# Changing a nanobody at the surface of Cupin

The binder, a nanobody of 121 residues, covers a patch of the target Cupin made of several strands and neighbouring loops, including an extended loop near the N-terminus.

Target sequence: MSDAGPQLRWRDFLMPYTSTPVRLAQVRRDAVSGAVTALVRFPPGWSRDVPVVYAADEQFVLLSGELHMNGTVHRPGVRVTVPGGTARSASSTPCGAVALAWFSSDPNAVRPAGY

Starting nanobody: EVQLVESGGGLVQAGGSLRLSCAASGRTSGILDMGWFRQAPGKERTFVARIGLSSGSTYYADSVKGRFTISRDNAKNTVYLQMNSLKPEDTAIYYCAARAPSERDVFVTYWGQGTQVTVSS

The predicted pose of the binder on its target:
């Protein structure tokens, strides 16, 4: 018996203020709040050198690899919370990473820090 | 869906200029920003320039700063890349990209089919 289970739509996505796309699949979106959950695969060498501020709260957990952000090396299995309005310093992942991320609202509401 | 069509590529001698155009059609009201990437044979696609359609903010790769200028004509849903002082290393297929979230897909980037730029020495 063959089941057509839910299929994630993976695509190249260029995060704001970056120059290297990630592979991203949107897992869920709440149409009322605008909250969204996504799986993100960062290629080795990915970075965002411009500090940014998201309006949304973000929570993420790494499923593999490491992500360098806000002076911390984040590793798999540890839930990270970044409140909305908080500046994110430069981010990078030399070896690549996979994350499950949740945003409380539209993550496209993002701007460079210092404005 | 958003469709992007690049034009303006061609063969030009080093030191010359070209202007690329990228016309967007379809669901254009949702486009947040547009930009240009390029890919030389056998190499990865790399970022060139980006412009926010509401803010007008621009951002350039270091390799093209001072030589390339991105601009927009929102009435025509078109962005332009003015490429001056072209060098052989600028030879590539140039792709237009647009970030255009929808009600169902928050994280969407659309890509054009590309236009060839060849800079001879």
């Amino acid at each position: 018996m063959s089941d057509a289970g839910p299929q994630l739509r993976w695509r190249d996505f260029l995060m704001p203020y970056t120059s290297t796309p990630v592979r991203l699949a949107q897992v869920r979106r709440d149409a009322v709040s605008g909250a969204v959950t996504a799986l993100v695969r960062f290629p080795p060498g990915w970075s965002r050198d411009v500090p940014v501020v998201y309006a949304a709260d973000e929570q993420f957990v790494l499923l593999s690899g490491e992500l360098h952000m806000n002076g911390t090396v984040h590793r798999p299995g540890v839930r990270v919370t970044v409140p909305g309005g908080t500046a994110r310093s430069a981010s990078s992942t030399p070896c690549g990473a996979v994350a499950l991320a949740w945003f409380s609202s539209d993550p496209n509401a993002v701007r460079p820090a210092g404005y | 869906e958003v469709q992007l069509v690049e034009s303006g590529g061609g063969l030009v001698q080093a030191g010359g200029s070209l202007r690329l155009s990228c016309a967007a059609s379809g669901r254009t009201s949702g486009i947040l920003d547009m930009g240009w990437f390029r890919q030389a044979p056998g190499k990865e696609r790399t970022f060139v320039a980006r412009i926010g359609l509401s803010s007008g903010s621009t951002y350039y790769a270091d390799s093209v700063k001072g030589r390339f200028t991105i601009s927009r004509d929102n009435a025509k849903n078109t962005v332009y890349l003015q490429m001056n002082s072209l060098k052989p290393e600028d030879t590539a297929i140039y792709y237009c990209a647009a970030r255009a979230p929808s009600e169902r897909d928050v994280f969407v980037t659309y890509w054009g089919q590309g236009t060839q730029v060849t800079v001879s020495s």

Structures and effects on binding alike are computed, not measured. Numbering runs sequentially along each chain, without an antibody scheme. Every change is in the binder, and each trial is compared with the parent, the best design up to that point.

## Trial 1

What does F107→E do in CDR3?

It is predicted to be severely damaging. Binder F107 rests against target F13, L24, V36, A38, F103 and P107, whereas the glutamate variant cannot be placed reliably on the target. A carboxylate probably pays heavily for shedding water in such nonpolar surroundings.

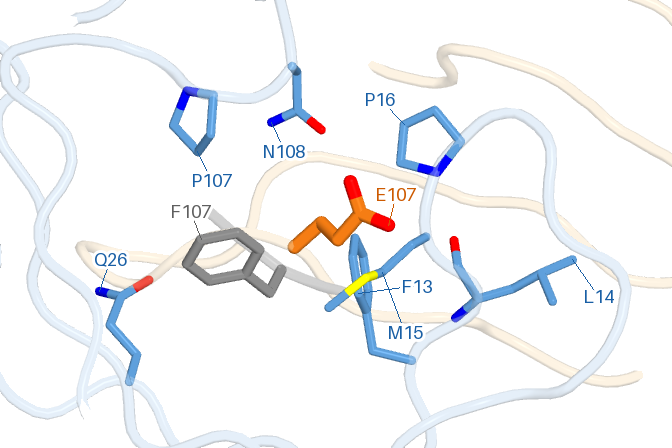
F107→E laid onto the parent's pose near target F13, Q26 and P107, with the old side chain gray, the new one orange and target residues blue. Throughout, dashed lines are the polar contacts of just the one model drawn; a bond that most other predictions lack is treated as absent in the text.

## Trial 2

How does R99→T, also in CDR3, fare?

The prediction is highly advantageous, and this design becomes the parent. The arginine lies against target P16 and hydrogen-bonds to N108; threonine instead contacts target F13. Binder R50 gains a hydrogen bond to the backbone of target M15, while binder V106 stops packing against target Q26. A compact side chain may let the target's loop settle more closely against the nanobody.

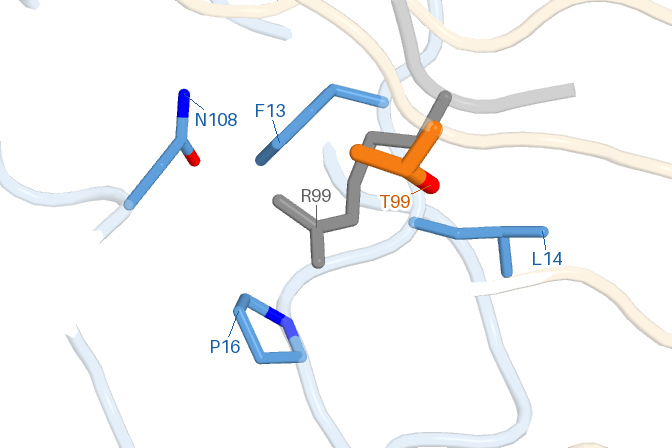
R99→T with target F13, L14, P16 and N108.

## Trial 3

What comes of L32→Y/S57→A, in CDR1 and CDR2 respectively?

Together they are predicted to be advantageous, and both carry forward. Tyrosine keeps the leucine's contact with target N108. Serine only grazes target Y17 and P112, while alanine sits against P112 and Y115, rings that plausibly suit a methyl group better than a hydroxyl. Binder R50 also gains a hydrogen bond to the backbone of target L14. Neither change can be credited separately.

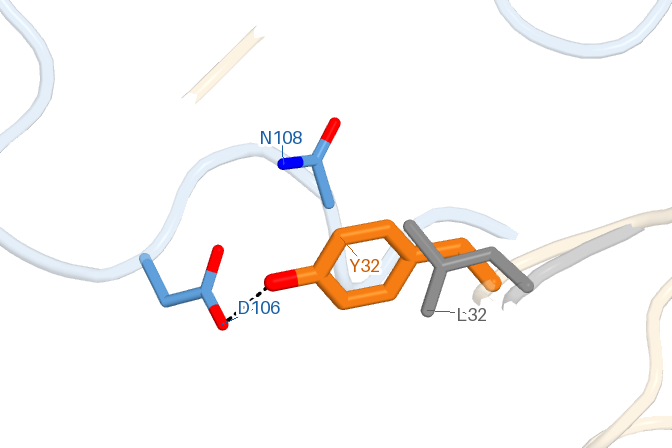
L32→Y with target D106 and N108.

## Trial 4

What happens with S55→D/E103→P, in CDR2 and CDR3?

The pair is predicted to be damaging and is dropped. Aspartate keeps the serine's hydrogen bond to target Y17. The glutamate has no consistent partner, and with proline the binder's backbone hydrogen-bonds to target R29. These contacts do not explain the decline.

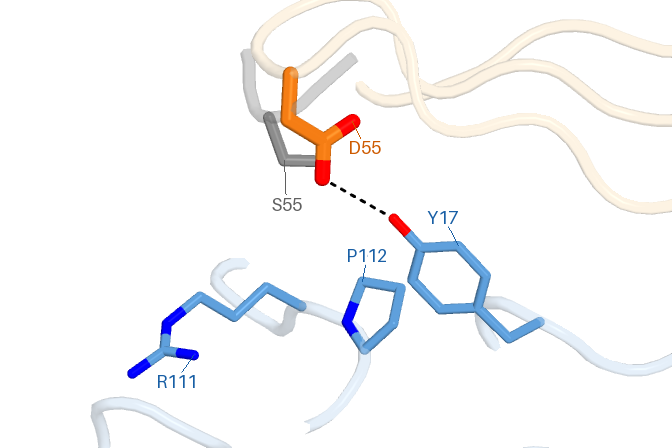
S55→D with target Y17, R111 and P112.

## Trial 5

And S55→D/S102→T, in the same two loops?

This too is predicted to be damaging, so the parent stays. The bond to target Y17 persists, and threonine brushes target R29 where serine has no stable contact. The backbone of binder E103 bonds to target R29, but binder Y59 loses its packing against target T18. S55→D is the shared suspect in these two trials, although it is never tested alone.

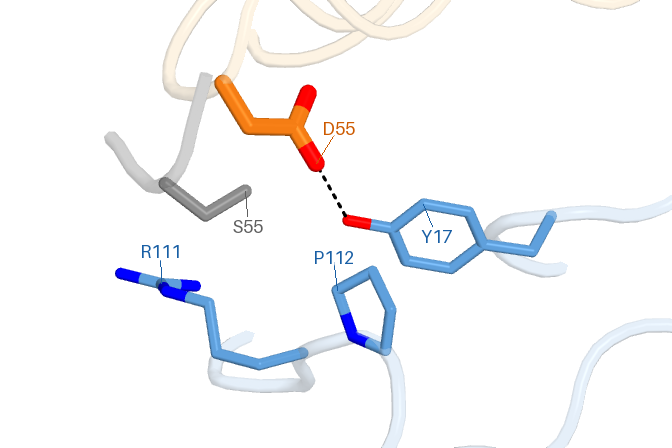
S55→D with target Y17, R111 and P112.

## Trial 6

What is the effect of R50→W in CDR2?

It is predicted to be very damaging, leaving no dependable model of the complex. Binder R50 hydrogen-bonds to the backbone of target L14, M15 and T18 and leans on L14. Its long side chain ends in a fan of donors, well suited to a loop's carbonyls. A rigid indole with a single donor probably cannot reproduce that arrangement.

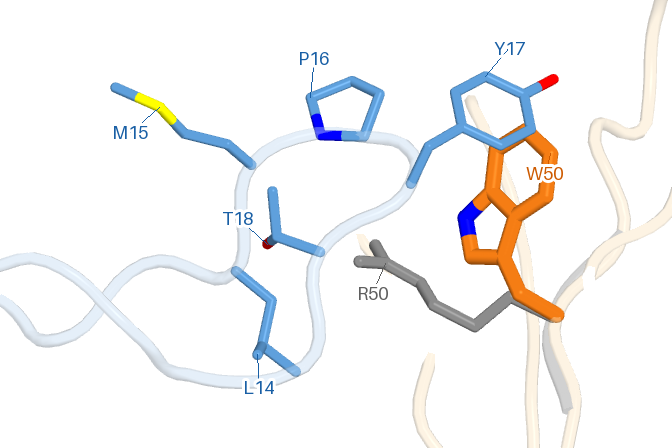
R50→W laid onto the parent's pose beside target L14 through T18.

## Trial 7

How does D33→S/R50→K, in CDR1 and CDR2, compare with the parent?

A strongly damaging effect is predicted, and the binding position becomes uncertain. Binder D33 has only marginal contact with target P16. Lysine preserves the charge of binder R50 but lacks the broad guanidinium that bonds to the target's backbone. Charge alone may therefore be insufficient, though the change at 33 could also be responsible.

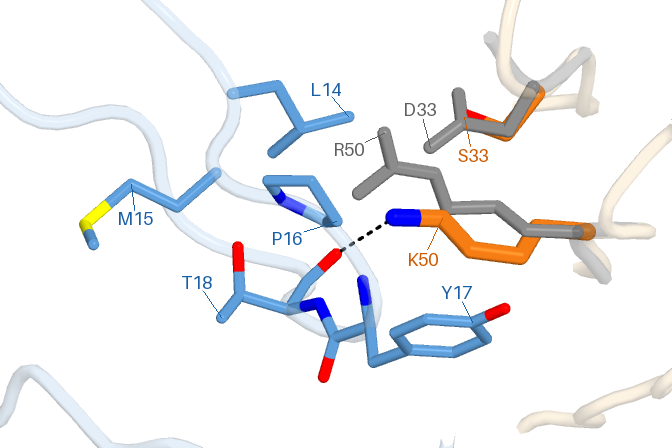
D33→S/R50→K with target L14 through T18.

## Trial 8

What does V106→I do in CDR3?

It is predicted to be tolerated, with no real gain, so valine stays. Both residues contact target R29 and V36 and bond through their backbone to target Q26. Isoleucine trades contact with target P107 for D106 and adds a backbone hydrogen bond to N108. Either branched hydrophobic side chain seems to serve.

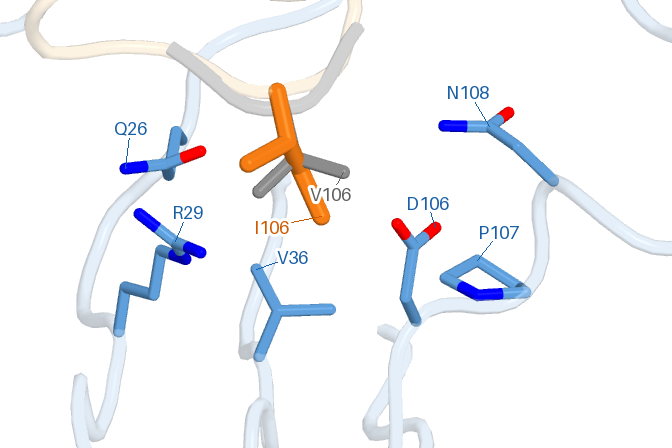
V106→I with target Q26, R29, V36, D106, P107 and N108.

## Trial 9

What follows from Y32→F/D105→H, in CDR1 and CDR3?

The combination is predicted to be severely damaging, and no convincing complex emerges. Phenylalanine retains the ring that binder Y32 sets against target N108, losing only the hydroxyl. Histidine removes the negative charge behind the salt bridges from binder D105 to target R9 and R11. That looks the likelier cause, but this trial cannot separate the two.

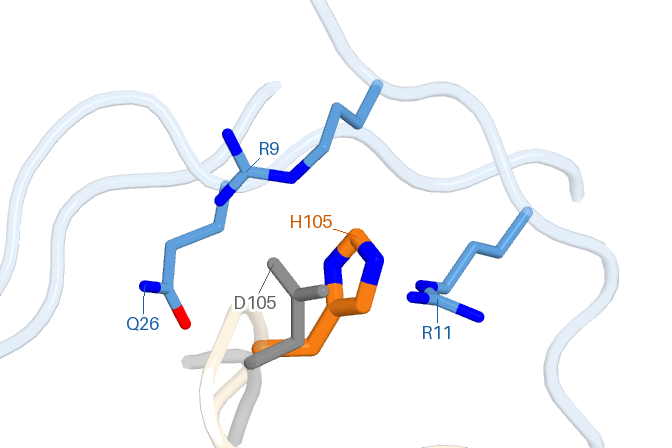
D105→H laid onto the parent's pose near target R9, R11 and Q26.

## Trial 10

How does T99→Q fare in CDR3?

The predicted effect is highly damaging. Glutamine keeps the contact with target F13, and also packs against L14 and bonds to its backbone. Further contacts form from binder S55 to target P112, and from the backbones of binder E103 and F107 to target R29 and R11, respectively.

However, binder R50 and T109 both lose their hydrogen bonds to target L14, and T109 loses its packing there. Glutamine appears to displace useful neighbours. Since arginine also does much worse than threonine, this position seems to favor a short side chain.

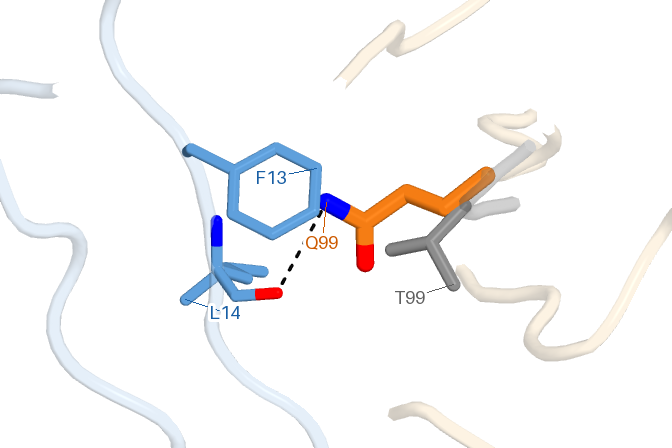
T99→Q with target F13 and L14.

## Trial 11

What about D105→Q by itself in CDR3?

This is predicted to be very damaging, with the nanobody no longer placed reliably. Glutamine is polar but longer and neutral, so it cannot replace the aspartate's salt bridges to target R9 and R11. Together with the histidine variant, it suggests that this basic patch needs a negative partner.

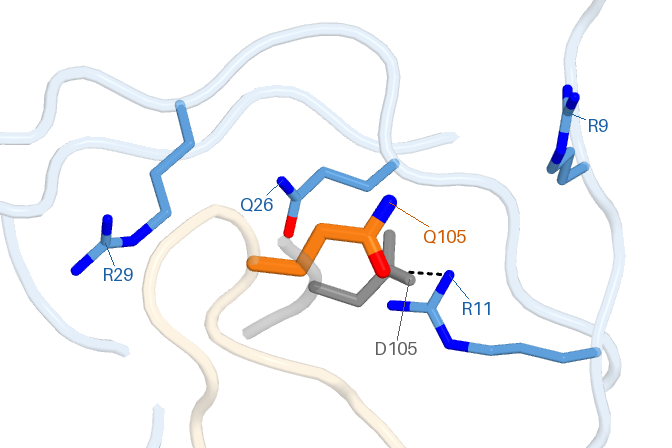
D105→Q with target R9, R11, Q26 and R29.

## Trial 12

What is the effect of Y32→R in CDR1?

The change is predicted to be tolerated, essentially a tie, and tyrosine remains. Arginine keeps the packing against target N108 and adds a salt bridge to target D106. The backbone of binder E103 bonds to target R29, while binder R50 loses its hydrogen bond to target L14. Gains and losses may cancel.

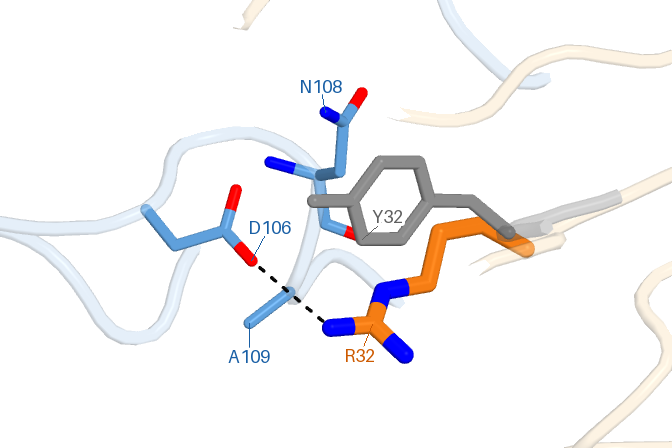
Y32→R with target D106, N108 and A109.

## Trial 13

What happens with R104→Y in CDR3?

It is predicted to be tolerated but no improvement, so the parent is kept. Binder R104 lies against target R9 despite their shared positive charge. Tyrosine removes both the contact and the potential repulsion. The hydrogen bond to target Q26 survives, as it comes from the binder's backbone.

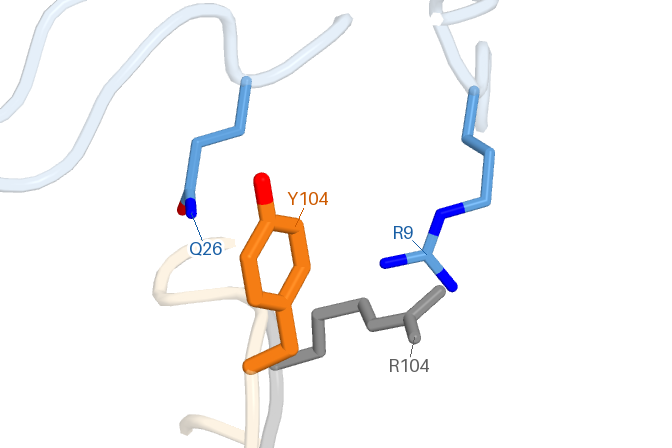
R104→Y with target R9 and Q26.

## Trial 14

How does R50→L/F107→Q, in CDR2 and CDR3, turn out?

The pair is predicted to be strongly damaging and yields no trustworthy placement. Leucine's side chain cannot supply the arginine's hydrogen bonds to target L14, M15 and T18. Glutamine puts a polar amide where the phenyl ring meets target F13, L24, V36 and P107. Either could account for the result.

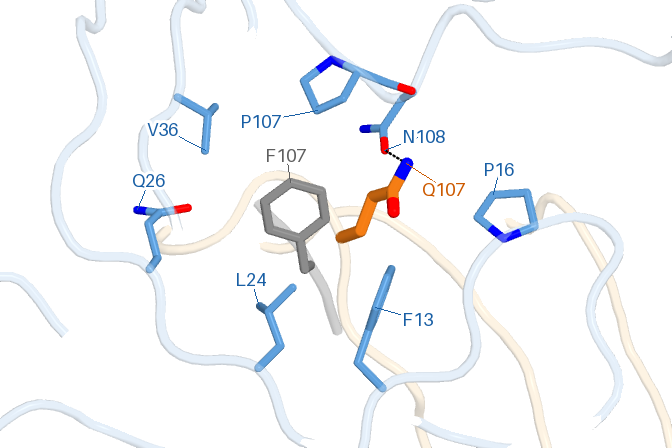
F107→Q with target F13, L24, Q26, V36 and P107.

## Trial 15

What does A57→F do in CDR2?

It is predicted to be highly advantageous, and the variant becomes the parent. Alanine reaches target P112 and Y115; phenylalanine keeps these contacts and extends to target Y17 and V50. Its broad nonpolar face probably fills space among aromatic and aliphatic side chains that a methyl group leaves open.

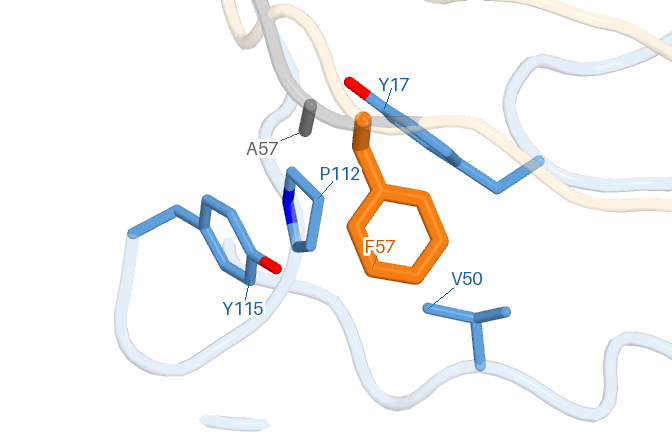
A57→F with target Y17, V50, P112 and Y115.

## Trial 16

What comes of R50→L/F57→L, both in CDR2?

The prediction is severely damaging, with no well-defined complex. Position 50 loses the donors that hold the target's backbone, and position 57 loses the ring lying against target Y17, V50, P112 and Y115. Every variant lacking binder R50 does badly, so this says little about leucine at 57 alone.

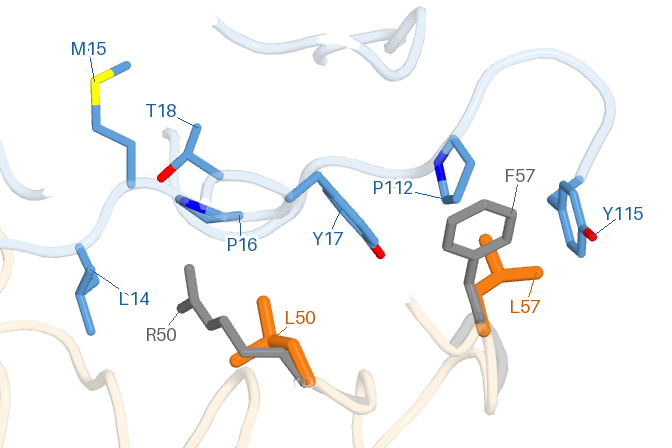
R50→L/F57→L laid onto the parent's pose near target L14 through T18, P112 and Y115.

## Trial 17

How does D33→R/E103→Y, in CDR1 and CDR3, fare?

These changes are predicted to be very damaging, leaving the binding position unresolved. Binder D33 and E103 only skim target P16 and R29, respectively, so direct contacts do not explain it. Added bulk or lost negative charge beside an arginine-rich surface might contribute, but neither change is isolated.

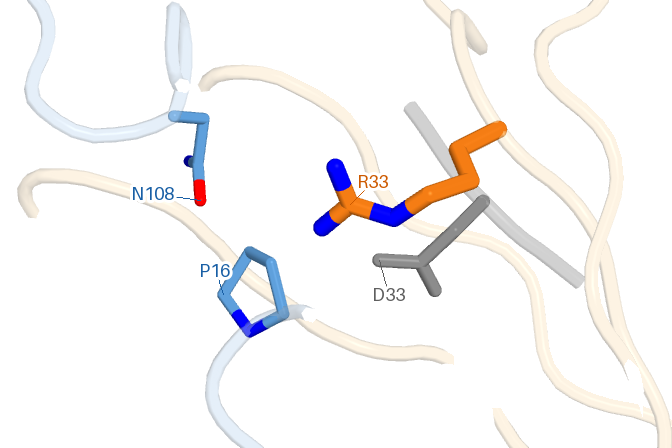
D33→R with target P16 and N108.

## Trial 18

What is the effect of R104→D in CDR3?

Reversing the charge is predicted to be tolerated, without benefit, and arginine stays. The backbone bond to target Q26 persists. Aspartate forms no salt bridge with target R9, and neighbouring binder D105 loses its own to that residue. With arginine, tyrosine and aspartate about equal, the backbone seems to matter most here.

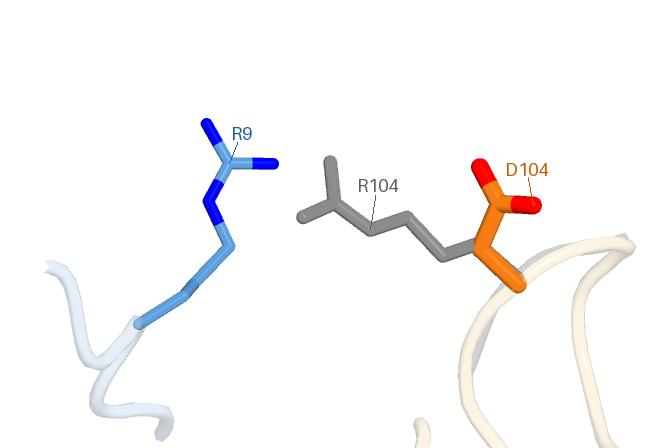
R104→D with target R9.

## The resulting design

The best design comes from trial 15 and carries L32→Y/S57→F/R99→T relative to the start. Its modelled interface is confident, and it is predicted to bind far better than the starting nanobody.

Final nanobody: EVQLVESGGGLVQAGGSLRLSCAASGRTSGIYDMGWFRQAPGKERTFVARIGLSSGFTYYADSVKGRFTISRDNAKNTVYLQMNSLKPEDTAIYYCAATAPSERDVFVTYWGQGTQVTVSS

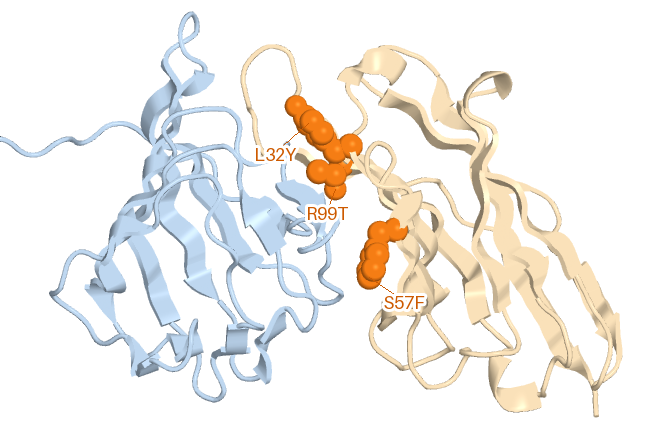
The whole final complex, with the target pale blue, the binder pale orange and side chains that differ from the start as orange spheres.

## What this target wants

The predictions favor aromatic side chains on two separate patches: binder F107 against target F13, L24, V36, A38 and P107, and binder F57 against target Y17, V50, P112 and Y115.

Along the target's L14 to T18 loop, they favor arginine at binder position 50 to bond with the backbone, and a compact threonine at 99 beside target F13. Binder T109 and Y59 also bond to this loop's backbone, and framework residues F37, F47 and W111 pack against target L14 or S19, though none of these is varied. Target R9 and R11 call for aspartate at binder position 105.

There is more freedom at binder position 32 (tyrosine or arginine), 104 (arginine, tyrosine or aspartate) and 106 (valine or isoleucine).

The predictions argue against charged or polar residues at binder position 107, long side chains at 99, replacing R50 and neutralizing D105. Changes to binder D33 and aspartate at 55 also warrant caution, although that evidence comes only from paired changes.